# Reshaping a minibinder against an archaeal UPF0248 protein

A tyrosine on one strand of the archaeal UPF0248 protein ENI78_03255 marks the spot where the first helix of a 91-residue minibinder meets the long loop that follows it. The binder's second helix lies across a neighbouring patch of this target. All structures and binding effects described here are computed, not measured.

Target sequence: MVKGIKNGSYMVKKLLDELRWHPEKSLEDVEIVYLHRGAPDDRKTVKATEVKRFDRGYFVLLHHGREVYIPYHRVLEIRRGEKVLYRKKS

Starting binder: LDLSGVRTRRDVARAFDYAFRLMLAELGRPEAAEEGPAVEPGEDAFDFFIEEIKEKGLPQSLADLFKALKRLHREEVRREREREREREHHQ

Here is the predicted structure of the unmutated complex.
């Protein structure tokens, strides 16, 4: 089995691209949980609609007016409402 | 960046974060990386960044850095698997 090539970053990017571009899908009610300094578990949740830009290896947020770049491999979970769409494996 | 001290998967994760900050500096955003613990990249993360560097026209030396880190990561994963299988080396 050769599946080291398509893991966390690919799965996150593919899912987010589907939600952005598929005519019957959207980013509404989608939340992204990622590793972030400042919490006991270093976790932060953002609404996917608040993402400024989705680049190839990272997405970009605005934090207090400054851009912050988050690599896709830092994403721990993506969910829509109560449904988990992606969860990082070890 | 001197890679001679990169020997563990944790070292690779830290070096990846450093290489990412170098990439951001090349993009004019040297302070845009979030602080936090280094996260071990999967193999696809290296490839995504190599592709990003090419797409954005950033220096080849930066892409080569990510390629070198990918190679070191693969070698260390292989060594850890071998060590676990064959002996009790260690402290």
């Amino acid at each position: 089995m050769v599946k080291g090539i398509k893991n966390g970053s690919y799965m996150v990017k593919k899912l987010l691209d589907e939600l952005r571009w598929h005519p019957e899908k959207s980013l509404e009610d989608v939340e992204i949980v990622y590793l972030h300094r400042g919490a006991p578990d270093d976790r932060k949740t953002v609404k996917a609609t608040e993402v400024k830009r989705f680049d190839r290896g990272y997405f970009v947020l605005l934090h207090h007016g400054r851009e912050v770049y988050i690599p896709y491999h830092r994403v721990l979970e993506i969910r829509r409402g109560e449904k988990v769409l992606y969860r990082k494996k070890s | 960046l001197d890679l001679s001290g990169v020997r563990t998967r944790r070292d690779v994760a830290r070096a990846f974060d450093y290489a990412f900050r170098l990439m951001l500096a090349e993009l004019g955003r040297p302070e845009a990386a979030e602080e936090g613990p280094a996260v071990e990249p999967g193999e696809d993360a290296f490839d995504f960044f190599i592709e990003e560097i090419k797409e954005k026209g950033l220096p080849q030396s930066l892409a080569d850095l990510f390629k070198a880190l990918k190679r070191l990561h693969r070698e260390e994963v292989r060594r850890e698997r071998e060590r676990e299988r064959e002996r009790e080396h260690h402290q």

Every swap is in the binder, and each mutant is compared with the template, the best design so far.

## Leu24Phe + Asp44Ser

What comes of one swap in each helix?

Prediction: Affinity falls sharply. In the template, Leu24 rests on target Tyr69, while Asp44 hydrogen-bonds to the backbone of target Asn7, Ser9 and Tyr10. The mutant cannot be placed reliably. Crowding by phenylalanine or loss of the carboxylate could be responsible.

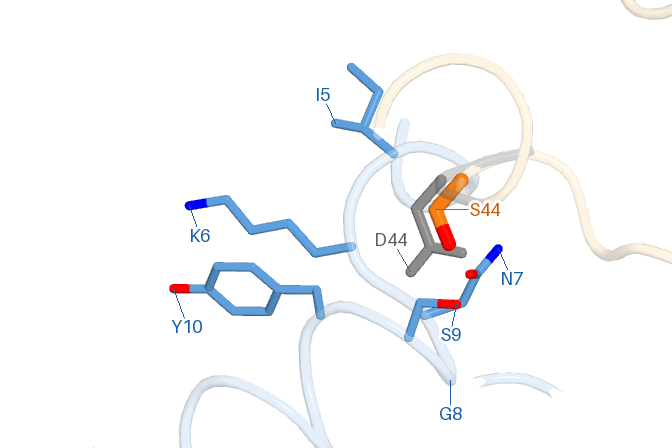
Asp44Ser, overlaid on the template's pose near target Asn7, Ser9 and Tyr10, with the old side chain gray, the new one orange and target residues blue. The close-ups each come from a single predicted structure, whose polar contacts are dashed; the text counts only contacts that most of the models share.

## Phe16Glu + Asp17Asn

How do these neighbouring swaps in helix 1 fare?

Prediction: The mutant ranks worse. Phe16's packing on target His73 and Asp17's salt bridge to target Arg74 both become hydrogen bonds. These probably do not repay the loss of an aromatic surface and a charge pair.

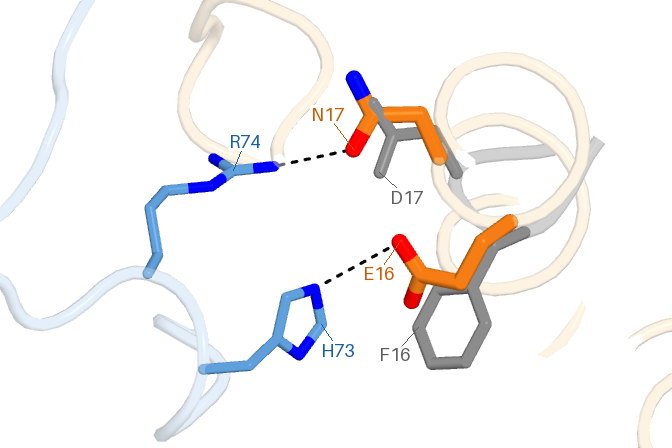
Phe16Glu + Asp17Asn beside target His73 and Arg74.

## Glu40Lys + Lys56Glu

What happens when two charges are reversed?

Prediction: This is a poorer binder. Loop position 40 stays marginal. In helix 2, Lys56 grazes target Asp55 and Tyr58, whereas Glu56 makes no lasting contact, perhaps repelled by the aspartate. Binder Glu52 also loses its bond to the target Arg56 backbone.

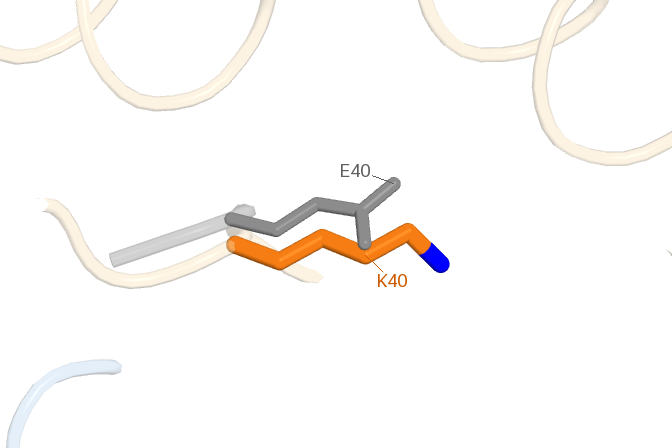
Glu40Lys, with no target residue close enough to draw.

## Pro37Ala

Does alanine in the loop change anything?

Prediction: The swap is tolerated, without gain. Pro37 only brushes target Asp42 and Arg74. Alanine packs on target Leu35, but binder Glu35 loses its backbone bond to target Arg37, so the effects may cancel.

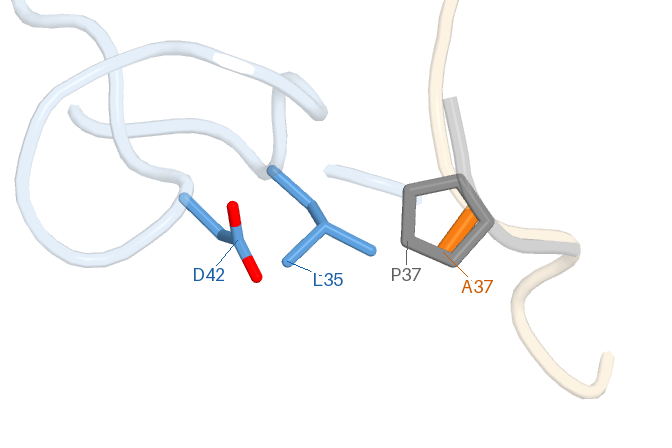
Pro37Ala near target Leu35 and Asp42.

## Phe16Val + Leu24Phe + Leu27Gln

How does helix 1 take these swaps?

Prediction: They are severely damaging. Phe24 reaches target Tyr58 as well as Tyr69, but Gln27 drops leucine's faint contact with both, and binder Met23 leaves Tyr58. Val16 hardly reaches target His73. Leu24Phe is suspect after two large setbacks, though neither isolates it.

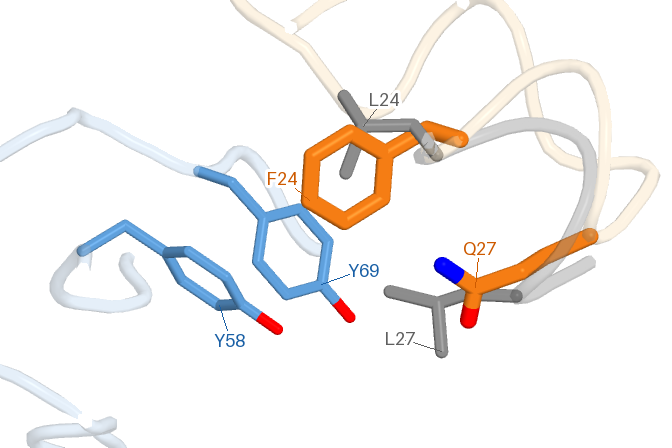
Leu24Phe + Leu27Gln beside target Tyr58 and Tyr69.

## Glu31Asp

What does a shorter acid do in the loop?

Prediction: Affinity rises, and this mutant becomes the template. Glu31 only skims target Arg66, and Asp31 has no stable partner, so the contacts leave the gain unexplained.

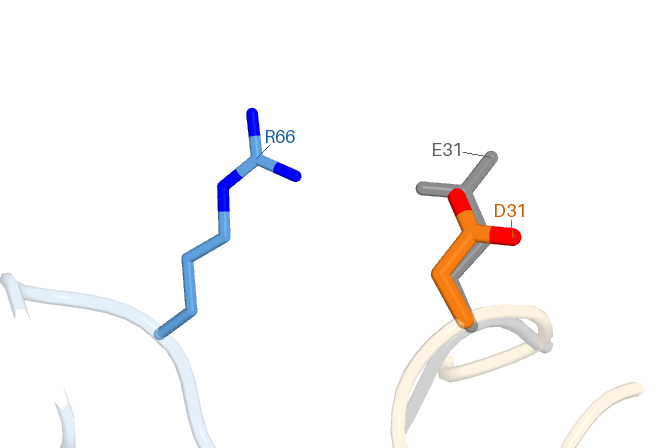
Glu31Asp near target Arg66.

## Glu35Pro + Phe48Met

What follows from a loop proline and a methionine in helix 2?

Prediction: The pair is advantageous, and both swaps enter the template. Pro35 keeps the backbone bond to target Arg37 and adds one to His36. Met48 retains phenylalanine's packing on target Ser9, Tyr10, Lys13 and Arg56, trading Gly57 for Tyr72. Proline may steady the loop, and flexible methionine may fit its patch better, but their contributions cannot be separated.

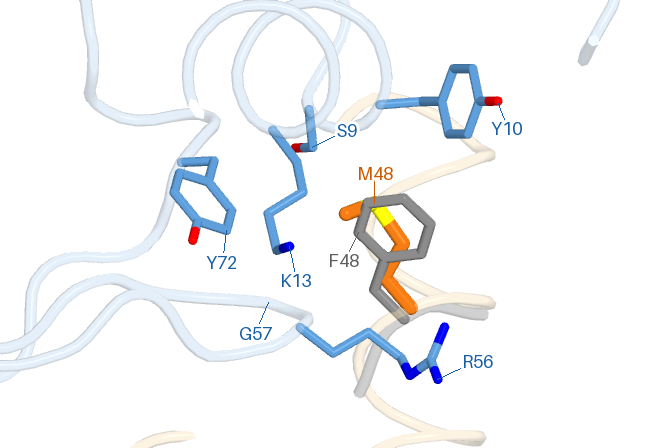
Phe48Met among target Ser9, Tyr10, Lys13, Arg56, Gly57 and Tyr72.

## Ala33Ile

Does a branched side chain matter at this loop position?

Prediction: The ranking is essentially unchanged, so the template stays. Isoleucine, like alanine, merely grazes target Tyr69. Some packing appears elsewhere, while binder Asp17 loses its salt bridge to target Arg74.

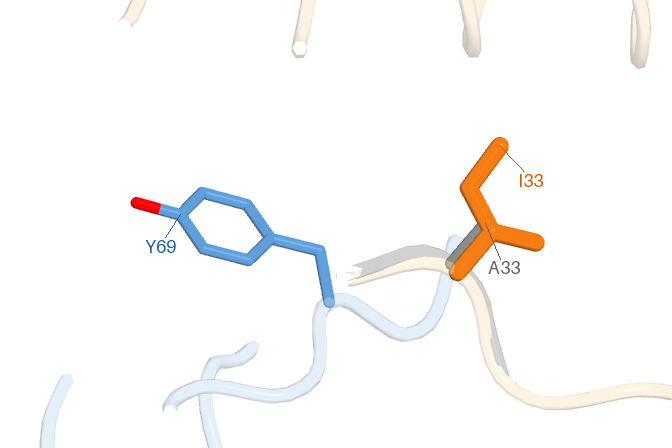
Ala33Ile beside target Tyr69.

## Leu27Glu + Ala32Pro + Glu43Ile

What is the effect of changing both helices and the loop?

Prediction: The mutant ranks far worse, with no dependable pose. In the template, Leu27 lightly touches target Tyr58 and Tyr69, and Glu43 has no steady partner. Ala32 packs on Tyr69 and bonds to its backbone. Proline lacks an amide hydrogen and could disrupt that pairing, although the other swaps may contribute.

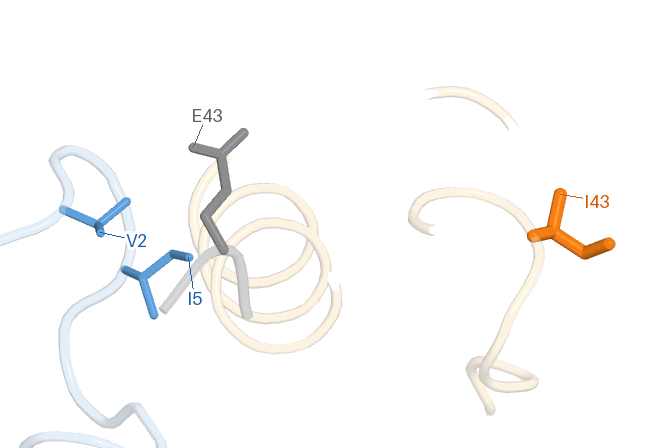
Glu43Ile, overlaid on the template's pose near target Val2 and Ile5.

## Phe49Val

What does a smaller side chain do in helix 2?

Prediction: Affinity holds about level, and the template is unchanged. Phe49 packs on target Gly57, Tyr58 and Pro71, while valine just brushes Gly57. Binder Ala45 gains packing on target His73, which may compensate. The ring appears dispensable despite its contacts.

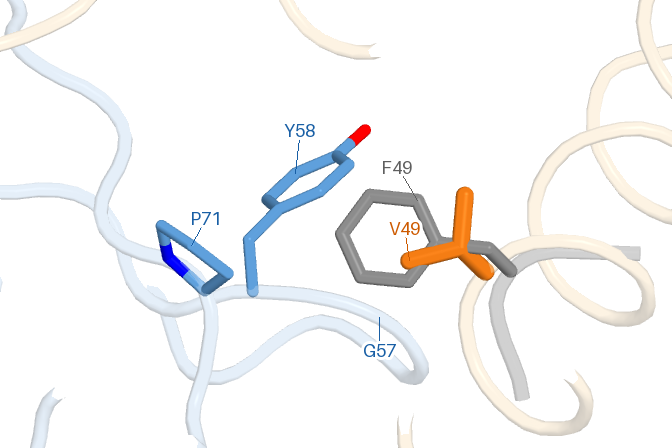
Phe49Val near target Gly57, Tyr58 and Pro71.

## Met48Glu + Lys56Asn

How does helix 2 respond to this pair?

Prediction: The swaps are expected to hurt. Glu48 forms a salt bridge with target Arg56 but gives up methionine's packing on Ser9, Tyr10, Lys13 and Tyr72. Asn56 loses the salt bridge that lysine makes to target Asp55 in this template. One charge pair replaces another, so the lost packing is a plausible cost.

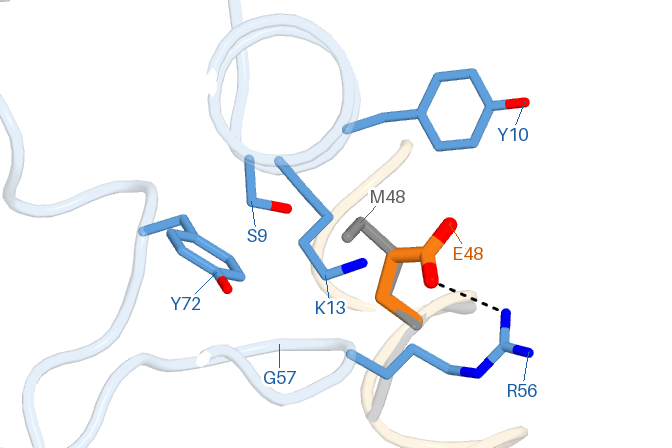
Met48Glu with target Ser9, Tyr10, Lys13, Arg56 and Tyr72.

## Arg29Glu

What does a single charge reversal in the loop do?

Prediction: It makes a much poorer binder. Arg29 pairs with target Glu67 and lies against Tyr69. With glutamate the binder shifts, and position 29 ends up on target His73. Turning attraction to Glu67 into repulsion probably dislodges it.

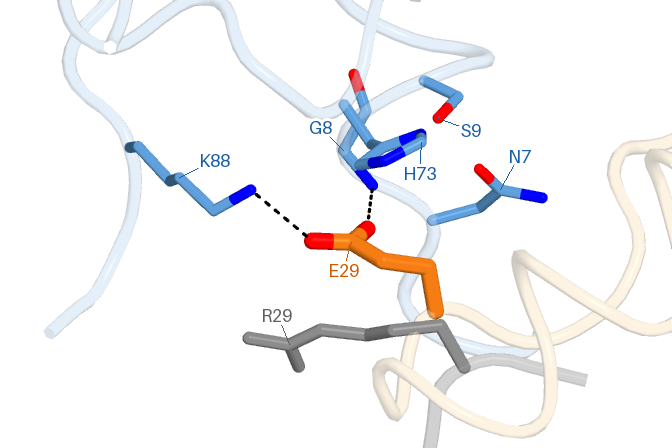
Arg29Glu near target Asn7, Ser9, His73 and Lys88, with the old binder overlaid on the new pose.

## Phe20Ala + Met23Leu + Gly42Leu

How does redistributing hydrophobic bulk turn out?

Prediction: Affinity drops steeply, and no convincing pose emerges. In helix 1 of the template, Phe20 spans target Tyr58, Tyr69 and Pro71, and Met23 also meets Tyr58. Alanine cannot cover that surface. Leucine might also strain or crowd the loop where Gly42 skims target Ile5, so the cause remains uncertain.

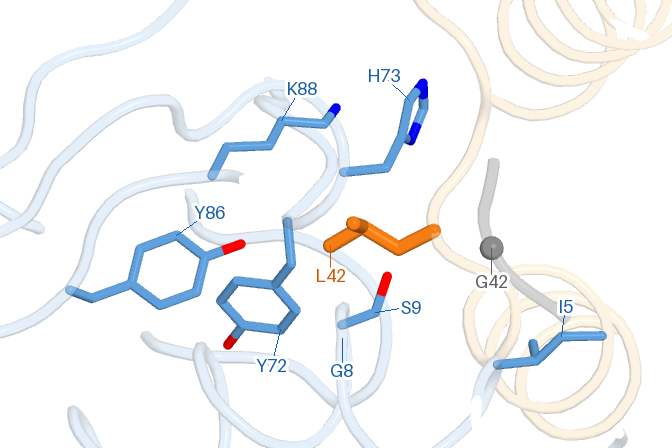
Gly42Leu near target Ile5, Gly8, Ser9, Tyr72 and His73.

## Ala33Ile + Glu34Leu + Val39Ala

What do these loop swaps do together?

Prediction: The mutant ranks better and becomes the template. Ile33 now packs on target Arg66 and Val68 and pairs with the backbone of Glu67 and Tyr69, while binder Ala32 loses its Tyr69 bond. Leu34 abandons glutamate's polar contacts with target Tyr34, His36 and Lys44 to pack on Pro71. Binder Pro35 takes over packing on target Val68 and Ile70. Ala39 keeps valine's backbone bond to target His73, but packs on Arg74 instead.

The loop seems to slide along the target strand. Since Ala33Ile alone is neutral, the gain apparently needs at least one of the other swaps.

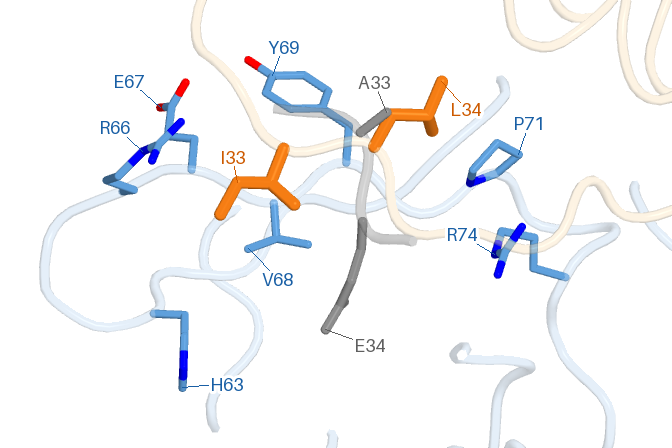
Glu34Leu + Ala33Ile along target Arg66, Glu67, Val68, Tyr69 and Pro71.

## Pro35Gln + Ala45Tyr

What comes of larger side chains in the loop and helix 2?

Prediction: The combination is strongly damaging. Gln35 hydrogen-bonds to target His36 but loses proline's packing on Val68 and Ile70. Ala45 rests on target His73, and tyrosine extends to Ser9, Gly57, Pro71 and Tyr72. However, binder Gly36 and Asp44 lose bonds to the backbone of target Arg37 and Ser9, respectively. The added contacts may come at the expense of the surrounding fit.

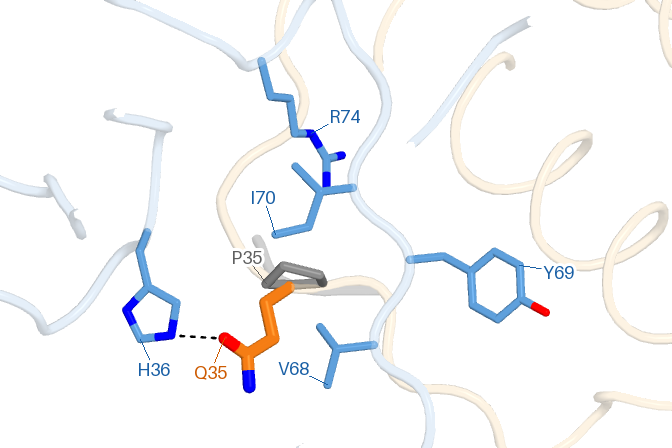
Pro35Gln beside target His36, Val68, Ile70 and Arg74.

## Ile33Arg + Pro35Trp + Met48Tyr

How do an arginine and two aromatic residues fare?

Prediction: The result is a far poorer binder. Arg33 keeps only isoleucine's backbone bond to target Tyr69. Trp35 reaches target His63 but leaves Ile70, and Tyr48 lacks methionine's contacts with target Gly57 and Tyr72. Binder Asp31, Leu34 and Gly36 lose contacts too, suggesting that the bulkier residues unseat the loop.

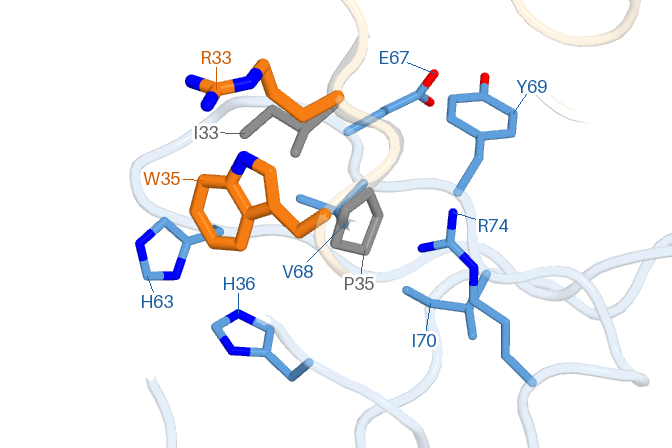
Pro35Trp + Ile33Arg near target His36, His63, Val68, Tyr69 and Ile70.

## The resulting design

The best design carries Glu31Asp + Ala33Ile + Glu34Leu + Glu35Pro + Val39Ala + Phe48Met. It is a far better predicted binder than the start, with a confidently modelled interface.

Final binder: LDLSGVRTRRDVARAFDYAFRLMLAELGRPDAILPGPAAEPGEDAFDMFIEEIKEKGLPQSLADLFKALKRLHREEVRREREREREREHHQ

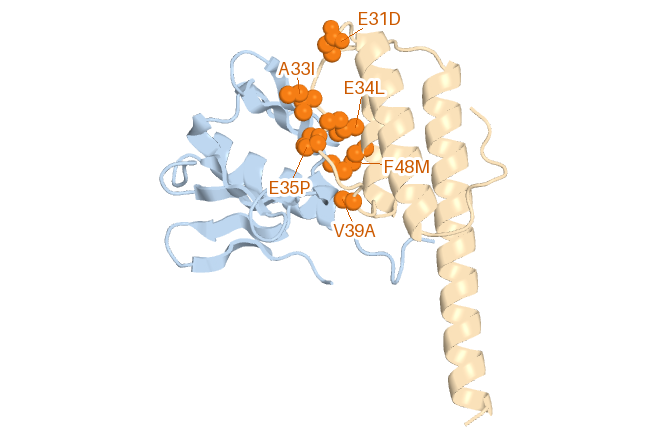
The whole final complex, with the target pale blue, the binder pale orange and side chains that differ from the start as orange spheres.

## What this target wants

The predictions favor hydrophobic cover from helix 1: Phe20 across target Tyr58, Tyr69 and Pro71, Leu24 on Tyr69, and Phe16 on His73. In the loop, they favor positive Arg29 opposite target Glu67, then Asp31 and a nonpolar run of Ala32, Ile33, Leu34 and Pro35 along the target strand, with a small residue at 39.

In helix 2, they favor Asp44 against the target backbone at Ser9 and Tyr10, small Ala45, and flexible, nonpolar Met48. Binder Glu51, Glu52 and Glu55 face target Arg56, while binder Lys56 complements target Asp55. Alanine at 37 and valine at 49 are tolerated where tested.

The clearest thing to avoid is an acid at binder position 29. Evidence from combined swaps also argues against removing the rings at 16 and 20, proline at 32, extra bulk at 24, 35 or 45, an acid at 48, and losing the positive charge at 56.